# Lecture notes: a nanobody on the PTS mannose IIB protein

## The target and its site

The target is PTS Man IIB from Lactobacillaceae, a component of a bacterial system that imports sugars and phosphorylates them on the way in. The sequence used may be a single domain of it.

Target sequence: MIAALRVDERLIHGQISMSWSKALKLQGIVVANDKAASDNMQKMMLKMAAPSDIKTIISSVDNAIKLLNDERSHNMRLLVITTTVKDALTIADNVNEKPEQVNIGNAGKMDAKGDEVTLTKEVRLSPEEIEYLKKLVAEYPDTYFQGTPNMEKHMGKDLLKKLEK

The site has three parts. A helix presents a greasy face of Met41, Met44, Met45 and Met48, with Asn40 and Lys47 beside it. A loop follows, running through Ala50, Ser52, Asp53 and Ile54 into a strand with Lys55 and Thr56. At the edge, another loop offers Arg10, His13 and Gly14.

The binder is a nanobody, a single antibody domain of 122 residues, numbered here straight along the chain.

Starting binder sequence: QVQLAESGGGLVQAGGSLRLSCAASGRTFDIILLGWFRQAPGKERDFVAGIDVGDGSAYYADSVKGRFTITRDNYKNTLYLQMDSLKPEDTAVYYCKGVLSFPETGREYGVWGQGTLVTVSS

Predicted structure:
Amino acid sequence: MIAALRVDERLIHGQISMSWSKALKLQGIVVANDKAASDNMQKMMLKMAAPSDIKTIISSVDNAIKLLNDERSHNMRLLVITTTVKDALTIADNVNEKPEQVNIGNAGKMDAKGDEVTLTKEVRLSPEEIEYLKKLVAEYPDTYFQGTPNMEKHMGKDLLKKLEK
Amino acid sequence: QVQLAESGGGLVQAGGSLRLSCAASGRTFDIILLGWFRQAPGKERDFVAGIDVGDGSAYYADSVKGRFTITRDNYKNTLYLQMDSLKPEDTAVYYCKGVLSFPETGREYGVWGQGTLVTVSS
Repeated sequence: MIAALRVDERLIHGQISMSWSKALKLQGIVVANDKAASDNMQKMMLKMAAPSDIKTIISSVDNAIKLLNDERSHNMRLLVITTTVKDALTIADNVNEKPEQVNIGNAGKMDAKGDEVTLTKEVRLSPEEIEYLKKLVAEYPDTYFQGTPNMEKHMGKDLLKKLEK
Repeated sequence: QVQLAESGGGLVQAGGSLRLSCAASGRTFDIILLGWFRQAPGKERDFVAGIDVGDGSAYYADSVKGRFTITRDNYKNTLYLQMDSLKPEDTAVYYCKGVLSFPETGREYGVWGQGTLVTVSS
């Protein structure tokens, strides 16, 4: 079962290891990212950054969907992480079992091109990514923006309403 | 059960060198990855270097490539980080990490050392 689907441009880092893994009672982490799946250095870095006693799989988006639709994953509490809203939407549209929650944690700071719109302190999105966010929020109205469980929580629908003004 | 103990940290001037050691003890046969992370004040813990125990492949963060060398002594179950051409931005607590894998149960989990402080003065 998918305990959470999270967008985080850093994939696995201290926020996952120290806060989200405990808050969500995770048994596994699935990193769904085509670039990371093909880069041995990034795979090692991510597996080494993973929380204690949590199996971590780094895979392409397509292989992550296959893994998540396998019956063996049904009884495991999984966090699924993507770097983009686009990839999160692709997963949400193609998994048989819906995520219990959708979280936008960190985005848009590492590869800024200048057309990004700031939604929170932690999240800037391109116009294209905002269109994917609108679709994701339409399917998951409770989509929320939060870096760590202790940070202020912002609802995606409220943030999108502010942009339309 | 695996325990990791770091040593070799200290104060050094910019351009200097240090060698960190990480002694692994306990059920070390299950370790598949060993490596180093560092945490600078006010920052998250970042990957520095890692080694695949099975094939010996070593990987480095871009910020340390060409200056740091990770090696492993199989006889002593000890991981080393040779740090040359040190810069003030290398100042951090350095943590050793191991990843264990149990293929028969499908379980993996990590073990951290306690950390060793490296201070590089300008």

In the starting model, binder Leu33 (CDR1) and Tyr59 (CDR2) lay against the helix, as did Val99 (CDR3). Framework residues Phe37 and Phe47 added hydrophobic contact, while Glu44 and Asp46 formed salt bridges with the target's Arg10. Further along CDR3, Arg107 paired with the target's Asp53 and Glu108 with its Lys47.

All structures and outcomes in these notes were computed, not measured, and whether any of these designs really binds is unknown. Each round altered the parent sequence, meaning the best design up to that point.

## The acidic tip of CDR3 and the floor of CDR1

Round 1 combined the mutations Glu108Gln and Tyr109Lys, both in CDR3. The pair was predicted to be severely damaging, so the parent sequence stayed as it was. In the parent, Glu108 formed a salt bridge with the target's Lys47, shared a backbone hydrogen bond with Ile54 and lay against Lys55; Tyr109 touched Asp53. With both changed, the model gave no reliable placement of the binder, so no new contacts could be read. Glutamine's lack of negative charge beside two target lysines may have contributed, but the round cannot separate the two mutations.

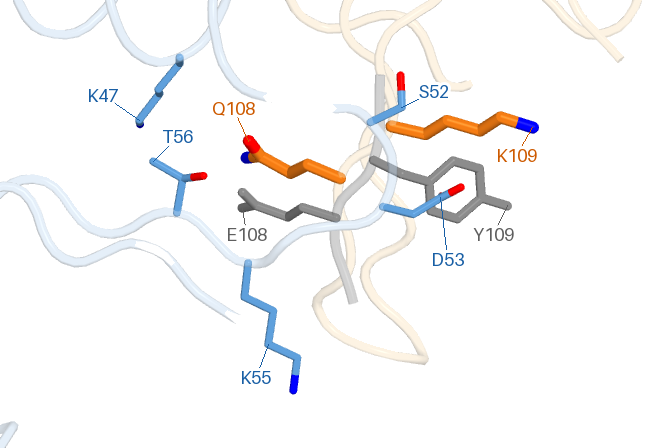
Close-up of Glu108Gln and Tyr109Lys, old side chains gray and new ones orange, with target residues Lys47, Ser52, Asp53, Lys55 and Thr56 in blue. The close-ups each come from a single predicted structure, whose polar contacts are dashed; the text counts only contacts that most of the models share.

Round 2 tested the mutation Leu33Phe in CDR1. It was predicted to be severely damaging, and the parent was kept. Leu33 had rested on the target's Met44, Lys47 and Met48. Phenylalanine is also hydrophobic, yet the modelled binding arrangement became unreliable. The old contacts alone do not explain so large a drop.

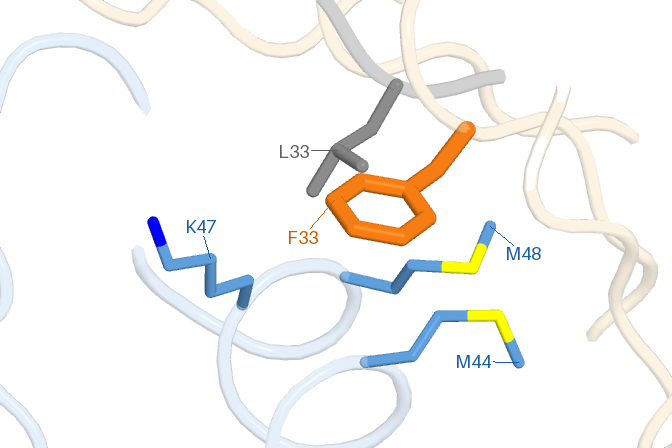
Close-up of Leu33Phe with target residues Met44, Lys47 and Met48.

Round 3 returned to CDR3 with the mutation Glu108Arg alone. The modelled interface deteriorated severely, leaving the parent unchanged. Here the acid that had paired with the target's Lys47 was replaced by a base, and no dependable pose came out. A likely reason is charge: arginine would face Lys47 and Lys55 with the same positive sign.

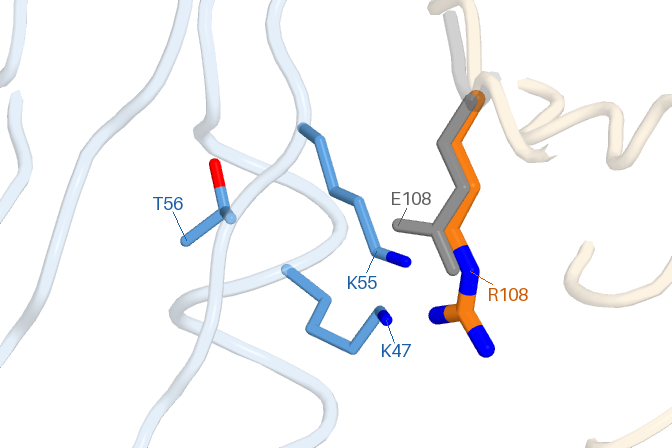
Close-up of Glu108Arg, laid onto the earlier design's pose, with target residues Lys47, Lys55 and Thr56.

Round 4 made the mutation Leu34Pro, next to Leu33 in CDR1. This too was predicted to be severely damaging, and it was not carried forward. Leu34 had made only slight contact with the target's Met48, so little direct contact was at stake. Proline restricts the backbone, and a disturbed CDR1 may account for the loss of a trustworthy pose.

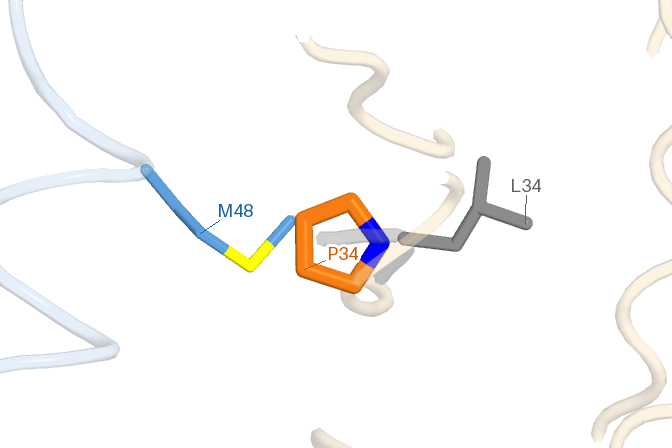
Close-up of Leu34Pro, laid onto the earlier design's pose, with target residue Met48.

## Three loops over the methionine helix

Round 5 joined three mutations: Leu34Ala in CDR1, Tyr59His in CDR2 and Gly106Ile in CDR3. Together they were predicted to be damaging, though less so than the earlier changes, and the parent remained in place. Tyr59 had lain across the target's Asn40, Met41 and Met44; His59 kept the two methionines but not Asn40. Positions 34 and 106 made the same slight contacts as before, with Met48 and Lys55 respectively. The smaller ring of histidine may cover the helix less well, though the round does not isolate it.

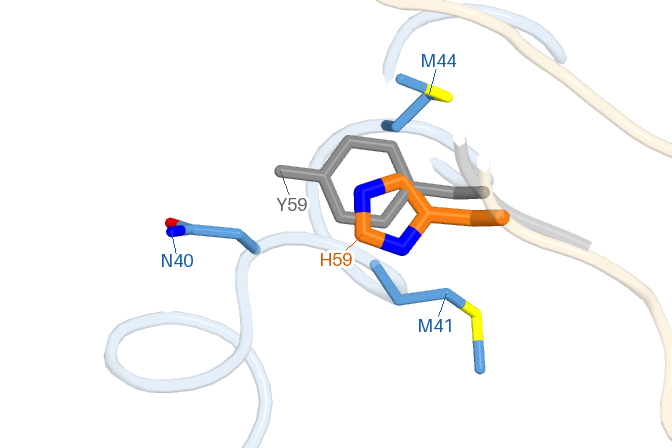
Close-up of Tyr59His with target residues Asn40, Met41 and Met44.

Round 6 paired the mutations Leu33Tyr in CDR1 and Val99Asn in CDR3. The combination was predicted to be advantageous and became the new parent sequence. Tyr33 covered the same target residues as leucine had: Met44, Lys47 and Met48. Asn99 still touched Met48, and its side chain gained a hydrogen bond to the backbone of Lys47. Elsewhere, Lys97 lost its hydrogen bond to the backbone of Ala50, and Tyr109 lost its contact with Asp53. The new polar contact may have helped, but credit cannot be divided between the two mutations.

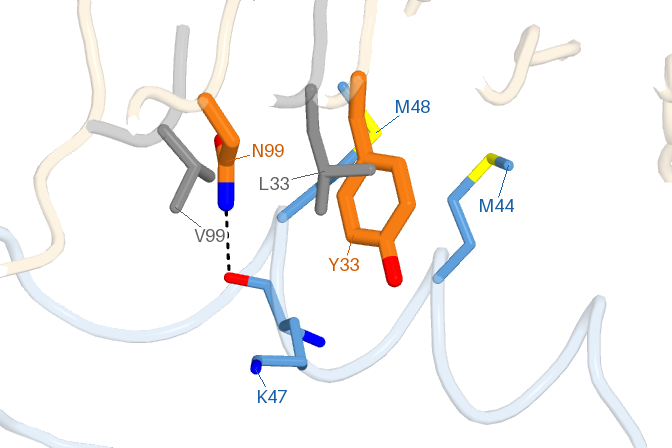
Close-up of Leu33Tyr and Val99Asn with target residues Met44, Lys47 and Met48.

Round 7 brought together the mutations Tyr59Ile in CDR2 and Lys97Trp and Asn99Glu in CDR3. It was predicted to be severely damaging, and the parent from round 6 was retained. Before the change, Tyr59 covered the target's Met41 and Met44, the side chain of Lys97 bonded to the backbone of Met48, and that of Asn99 to the backbone of Lys47. Afterwards the model could not place the binder with confidence. Losing an aromatic ring and two polar side chains at once is a plausible cause, but which loss mattered most is unknown.

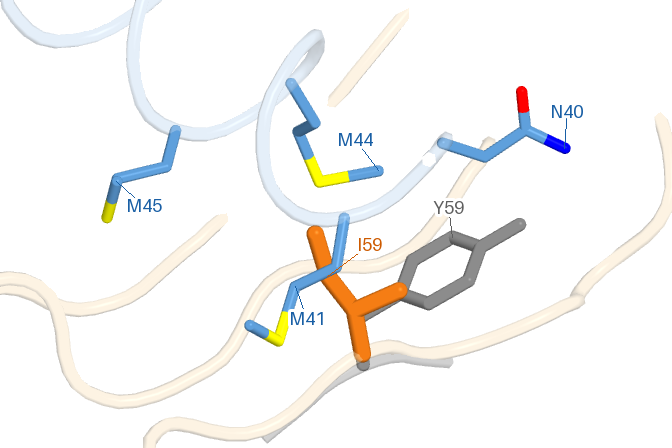
Close-up of Tyr59Ile, laid onto the earlier design's pose, with target residues Asn40, Met41, Met44 and Met45.

## The far end of CDR3 and the target's loop

Round 8 introduced the mutations Phe29Asp in CDR1 and Tyr109Leu and Gly110Ser in CDR3. The modelled interface improved, and all three were carried forward. Leu109 now lay against the target's Asp53, where Tyr109 had made no steady contact in this parent. The backbone of Ser110 formed a hydrogen bond to Ser52, while position 29 stayed clear of the target. Nearby, Lys97 regained its bond to the backbone of Ala50, and Glu108 gained a backbone pairing with Asp53 and a side-chain bond to the backbone of Thr56. A better-seated CDR3 is a reasonable reading, without singling out any one mutation.

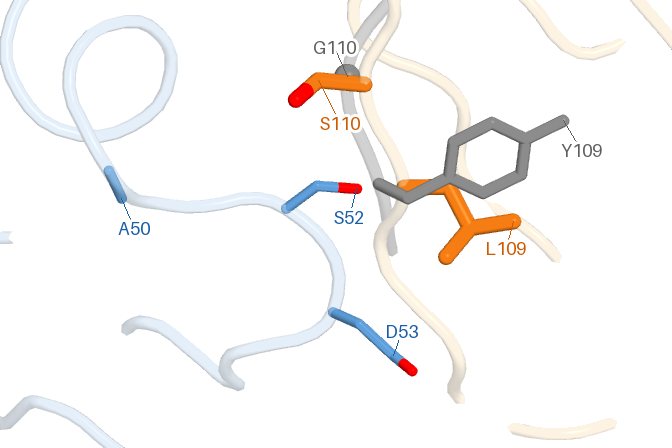
Close-up of Gly110Ser and Tyr109Leu with target residues Ala50, Ser52 and Asp53.

Round 9 made the mutations Asn99Val and Ser110Gly, putting back two residues of the starting design. The pair was predicted to be damaging, and the parent from round 8 was kept. Val99 still touched the target's Met48 but lost the bond to the backbone of Lys47, as valine's side chain cannot hydrogen-bond. Gly110 kept its backbone bond to Ser52. The backbone of Gly106 gained a bond to Lys55, but salt bridges from Asp46 to Arg10 and from Arg107 to Asp53 disappeared, as did the backbone pairing of Glu108 with Asp53. The missing asparagine bond may be part of the cause.

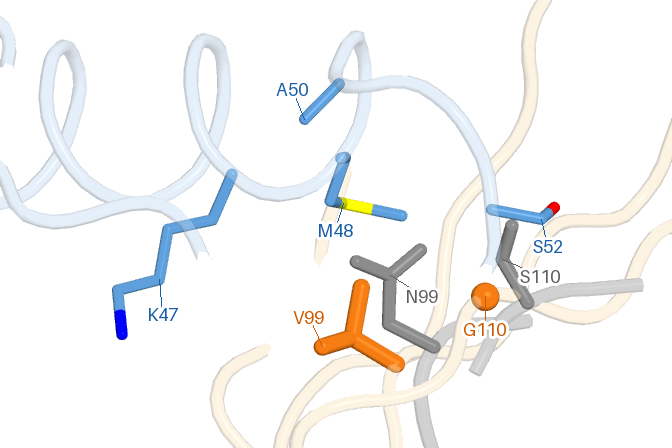
Close-up of Asn99Val and Ser110Gly with target residues Lys47, Met48, Ala50 and Ser52.

Round 10 tried the mutations Asn99Lys and Ser110Lys. This was predicted to be severely damaging, so the parent did not change. Asn99 had bonded to the backbone of the target's Lys47 and touched Met48; Ser110 had held Ser52 through its backbone. No believable pose remained with two lysines there. Added positive charge near Lys47 may be unfavorable, though the share of each mutation is unresolved.

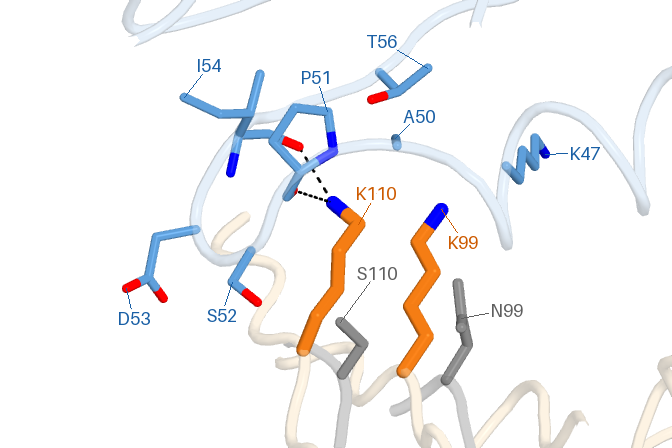
Close-up of Ser110Lys and Asn99Lys with target residues Lys47, Ala50, Pro51, Ser52, Asp53, Ile54 and Thr56.

Round 11 tested the single mutation Phe102Leu in CDR3. It was predicted to be advantageous and joined the parent sequence. Neither phenylalanine nor leucine made steady contact with the target, so the listed contacts do not explain the gain.

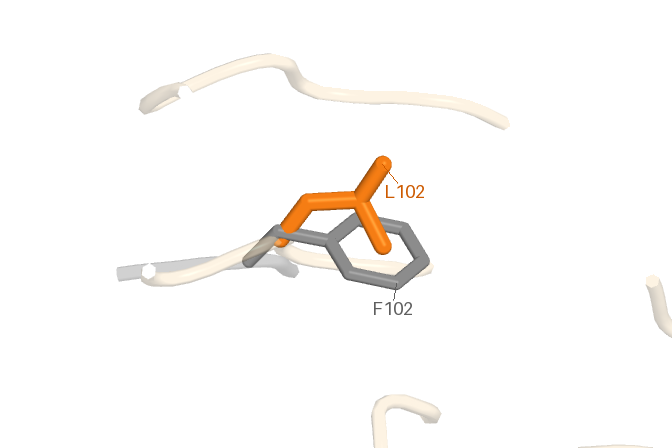
Close-up of Phe102Leu, with no target residue close enough to be drawn.

## Back to the helix and the edge of CDR2

Round 12 combined the mutations Tyr33Glu in CDR1 and Asn99Ala in CDR3. The modelled interface deteriorated severely, and the parent from round 11 stayed. Tyr33 had covered the target's Met44, Lys47 and Met48, and Asn99 had bonded to the backbone of Lys47. With the new pair, the binding arrangement was no longer dependable. Glutamate could in principle attract Lys47, but its charge suits the neighboring methionines poorly, and alanine cannot replace the asparagine bond. Either effect may have contributed.

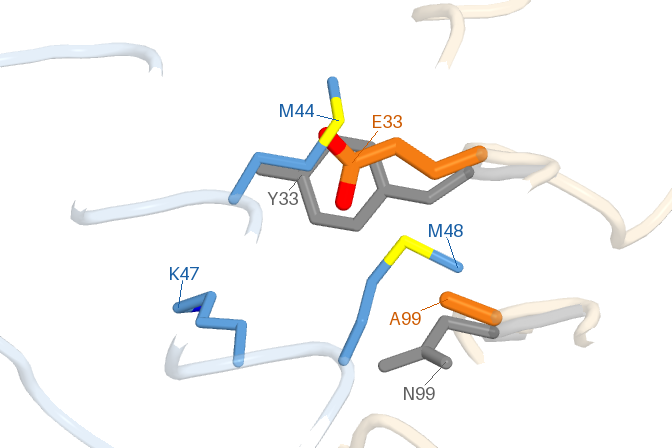
Close-up of Tyr33Glu and Asn99Ala, laid onto the earlier design's pose, with target residues Met44, Lys47 and Met48.

Round 13 made the mutation Gly50Ile at the start of CDR2. It was predicted to be severely damaging and was left out of the parent. Gly50 had only brushed the target's Met44, but it sat close to the helix. The bulk of isoleucine probably had too little room, and the model found no convincing pose.

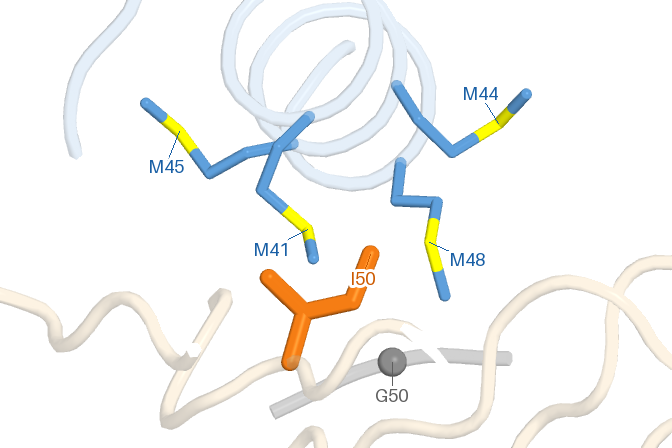
Close-up of Gly50Ile with target residues Met41, Met44, Met45 and Met48.

Round 14 tested the mutation Gly54Arg, also in CDR2. It was predicted to be tolerated, with essentially no change, and the parent was kept. Neither glycine nor arginine made steady contact with the target, which fits the neutral result.

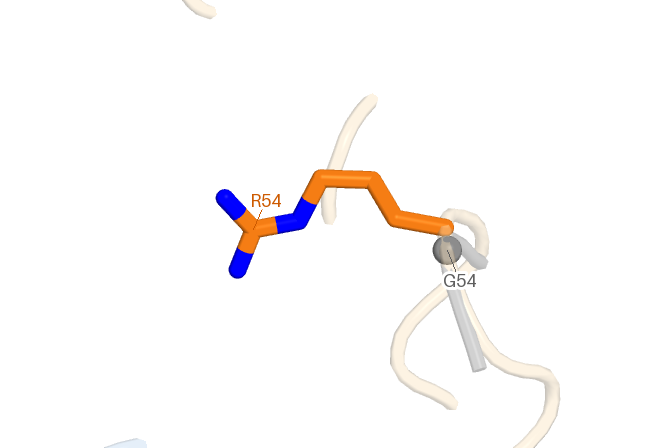
Close-up of Gly54Arg, with no target residue close enough to be drawn.

Round 15 joined the mutations Gly50Leu in CDR2 and Ser110Arg in CDR3. The pair was predicted to be severely damaging, and the parent again stood. Gly50 had lightly touched the target's Met44, and the backbone of Ser110 had bonded to Ser52; neither contact could be traced in a reliable new pose. Crowding by the larger side chains is a plausible reason, but the effects were not separated.

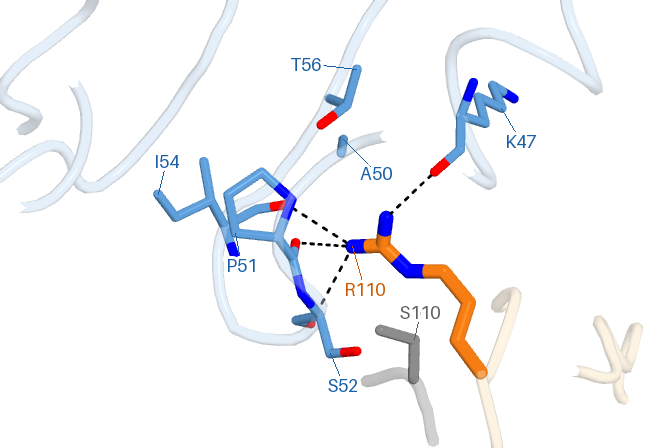
Close-up of Ser110Arg with target residues Lys47, Ala50, Pro51, Ser52, Ile54 and Thr56.

## The best design

The overall best was the design from round 11. It carried Leu33Tyr, Val99Asn, Phe29Asp, Tyr109Leu, Gly110Ser and Phe102Leu, and was predicted to be far better than the starting design.

Best binder sequence: QVQLAESGGGLVQAGGSLRLSCAASGRTDDIIYLGWFRQAPGKERDFVAGIDVGDGSAYYADSVKGRFTITRDNYKNTLYLQMDSLKPEDTAVYYCKGNLSLPETGRELSVWGQGTLVTVSS

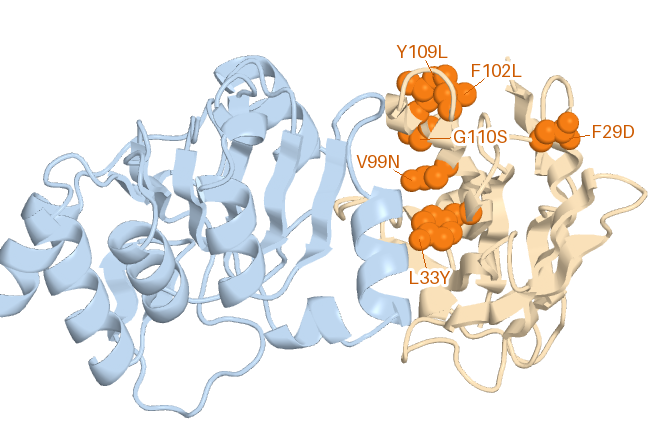
The whole final complex, target pale blue and binder pale orange, with the side chains that differ from the start as orange spheres.

## What this target wants from a binder

Against the methionine helix, the predictions favor broad, largely hydrophobic side chains that tolerate a polar neighbor. Tyrosine at binder position 33 belonged to an improved design, whereas phenylalanine alone was strongly disfavored, so hydrophobicity is not the whole story. Tyrosine at 59 is the safest choice seen; histidine and isoleucine appeared only in worse combinations. Gly50 should stay small, since isoleucine alone was severely damaging and leucine did no better in a pair.

Position 99 appears to suit asparagine, which touches the target's Met48 and bonds to the backbone of Lys47. Valine, alanine, lysine and glutamate there all came with poorer predictions than their parents, though always alongside other mutations. Position 108 calls for an acid near the target's lysines: arginine alone was severely damaging, and glutamine did equally badly in a pair.

At the target's loop, leucine at 109 and serine at 110 accompanied a gain. Lysine or arginine at 110 is best avoided, with the caution that each was tested beside another mutation. Proline at 34 is a clear thing to avoid.

The salt bridges of Glu44 and Asp46 with the target's Arg10, and of Arg107 with its Asp53, look worth keeping, as do the contacts of Phe37 and Phe47, but none of these residues was mutated. Away from the contact surface, Gly54 accepted arginine without cost, while Phe102Leu shows that a residue without steady target contact can still shift the prediction.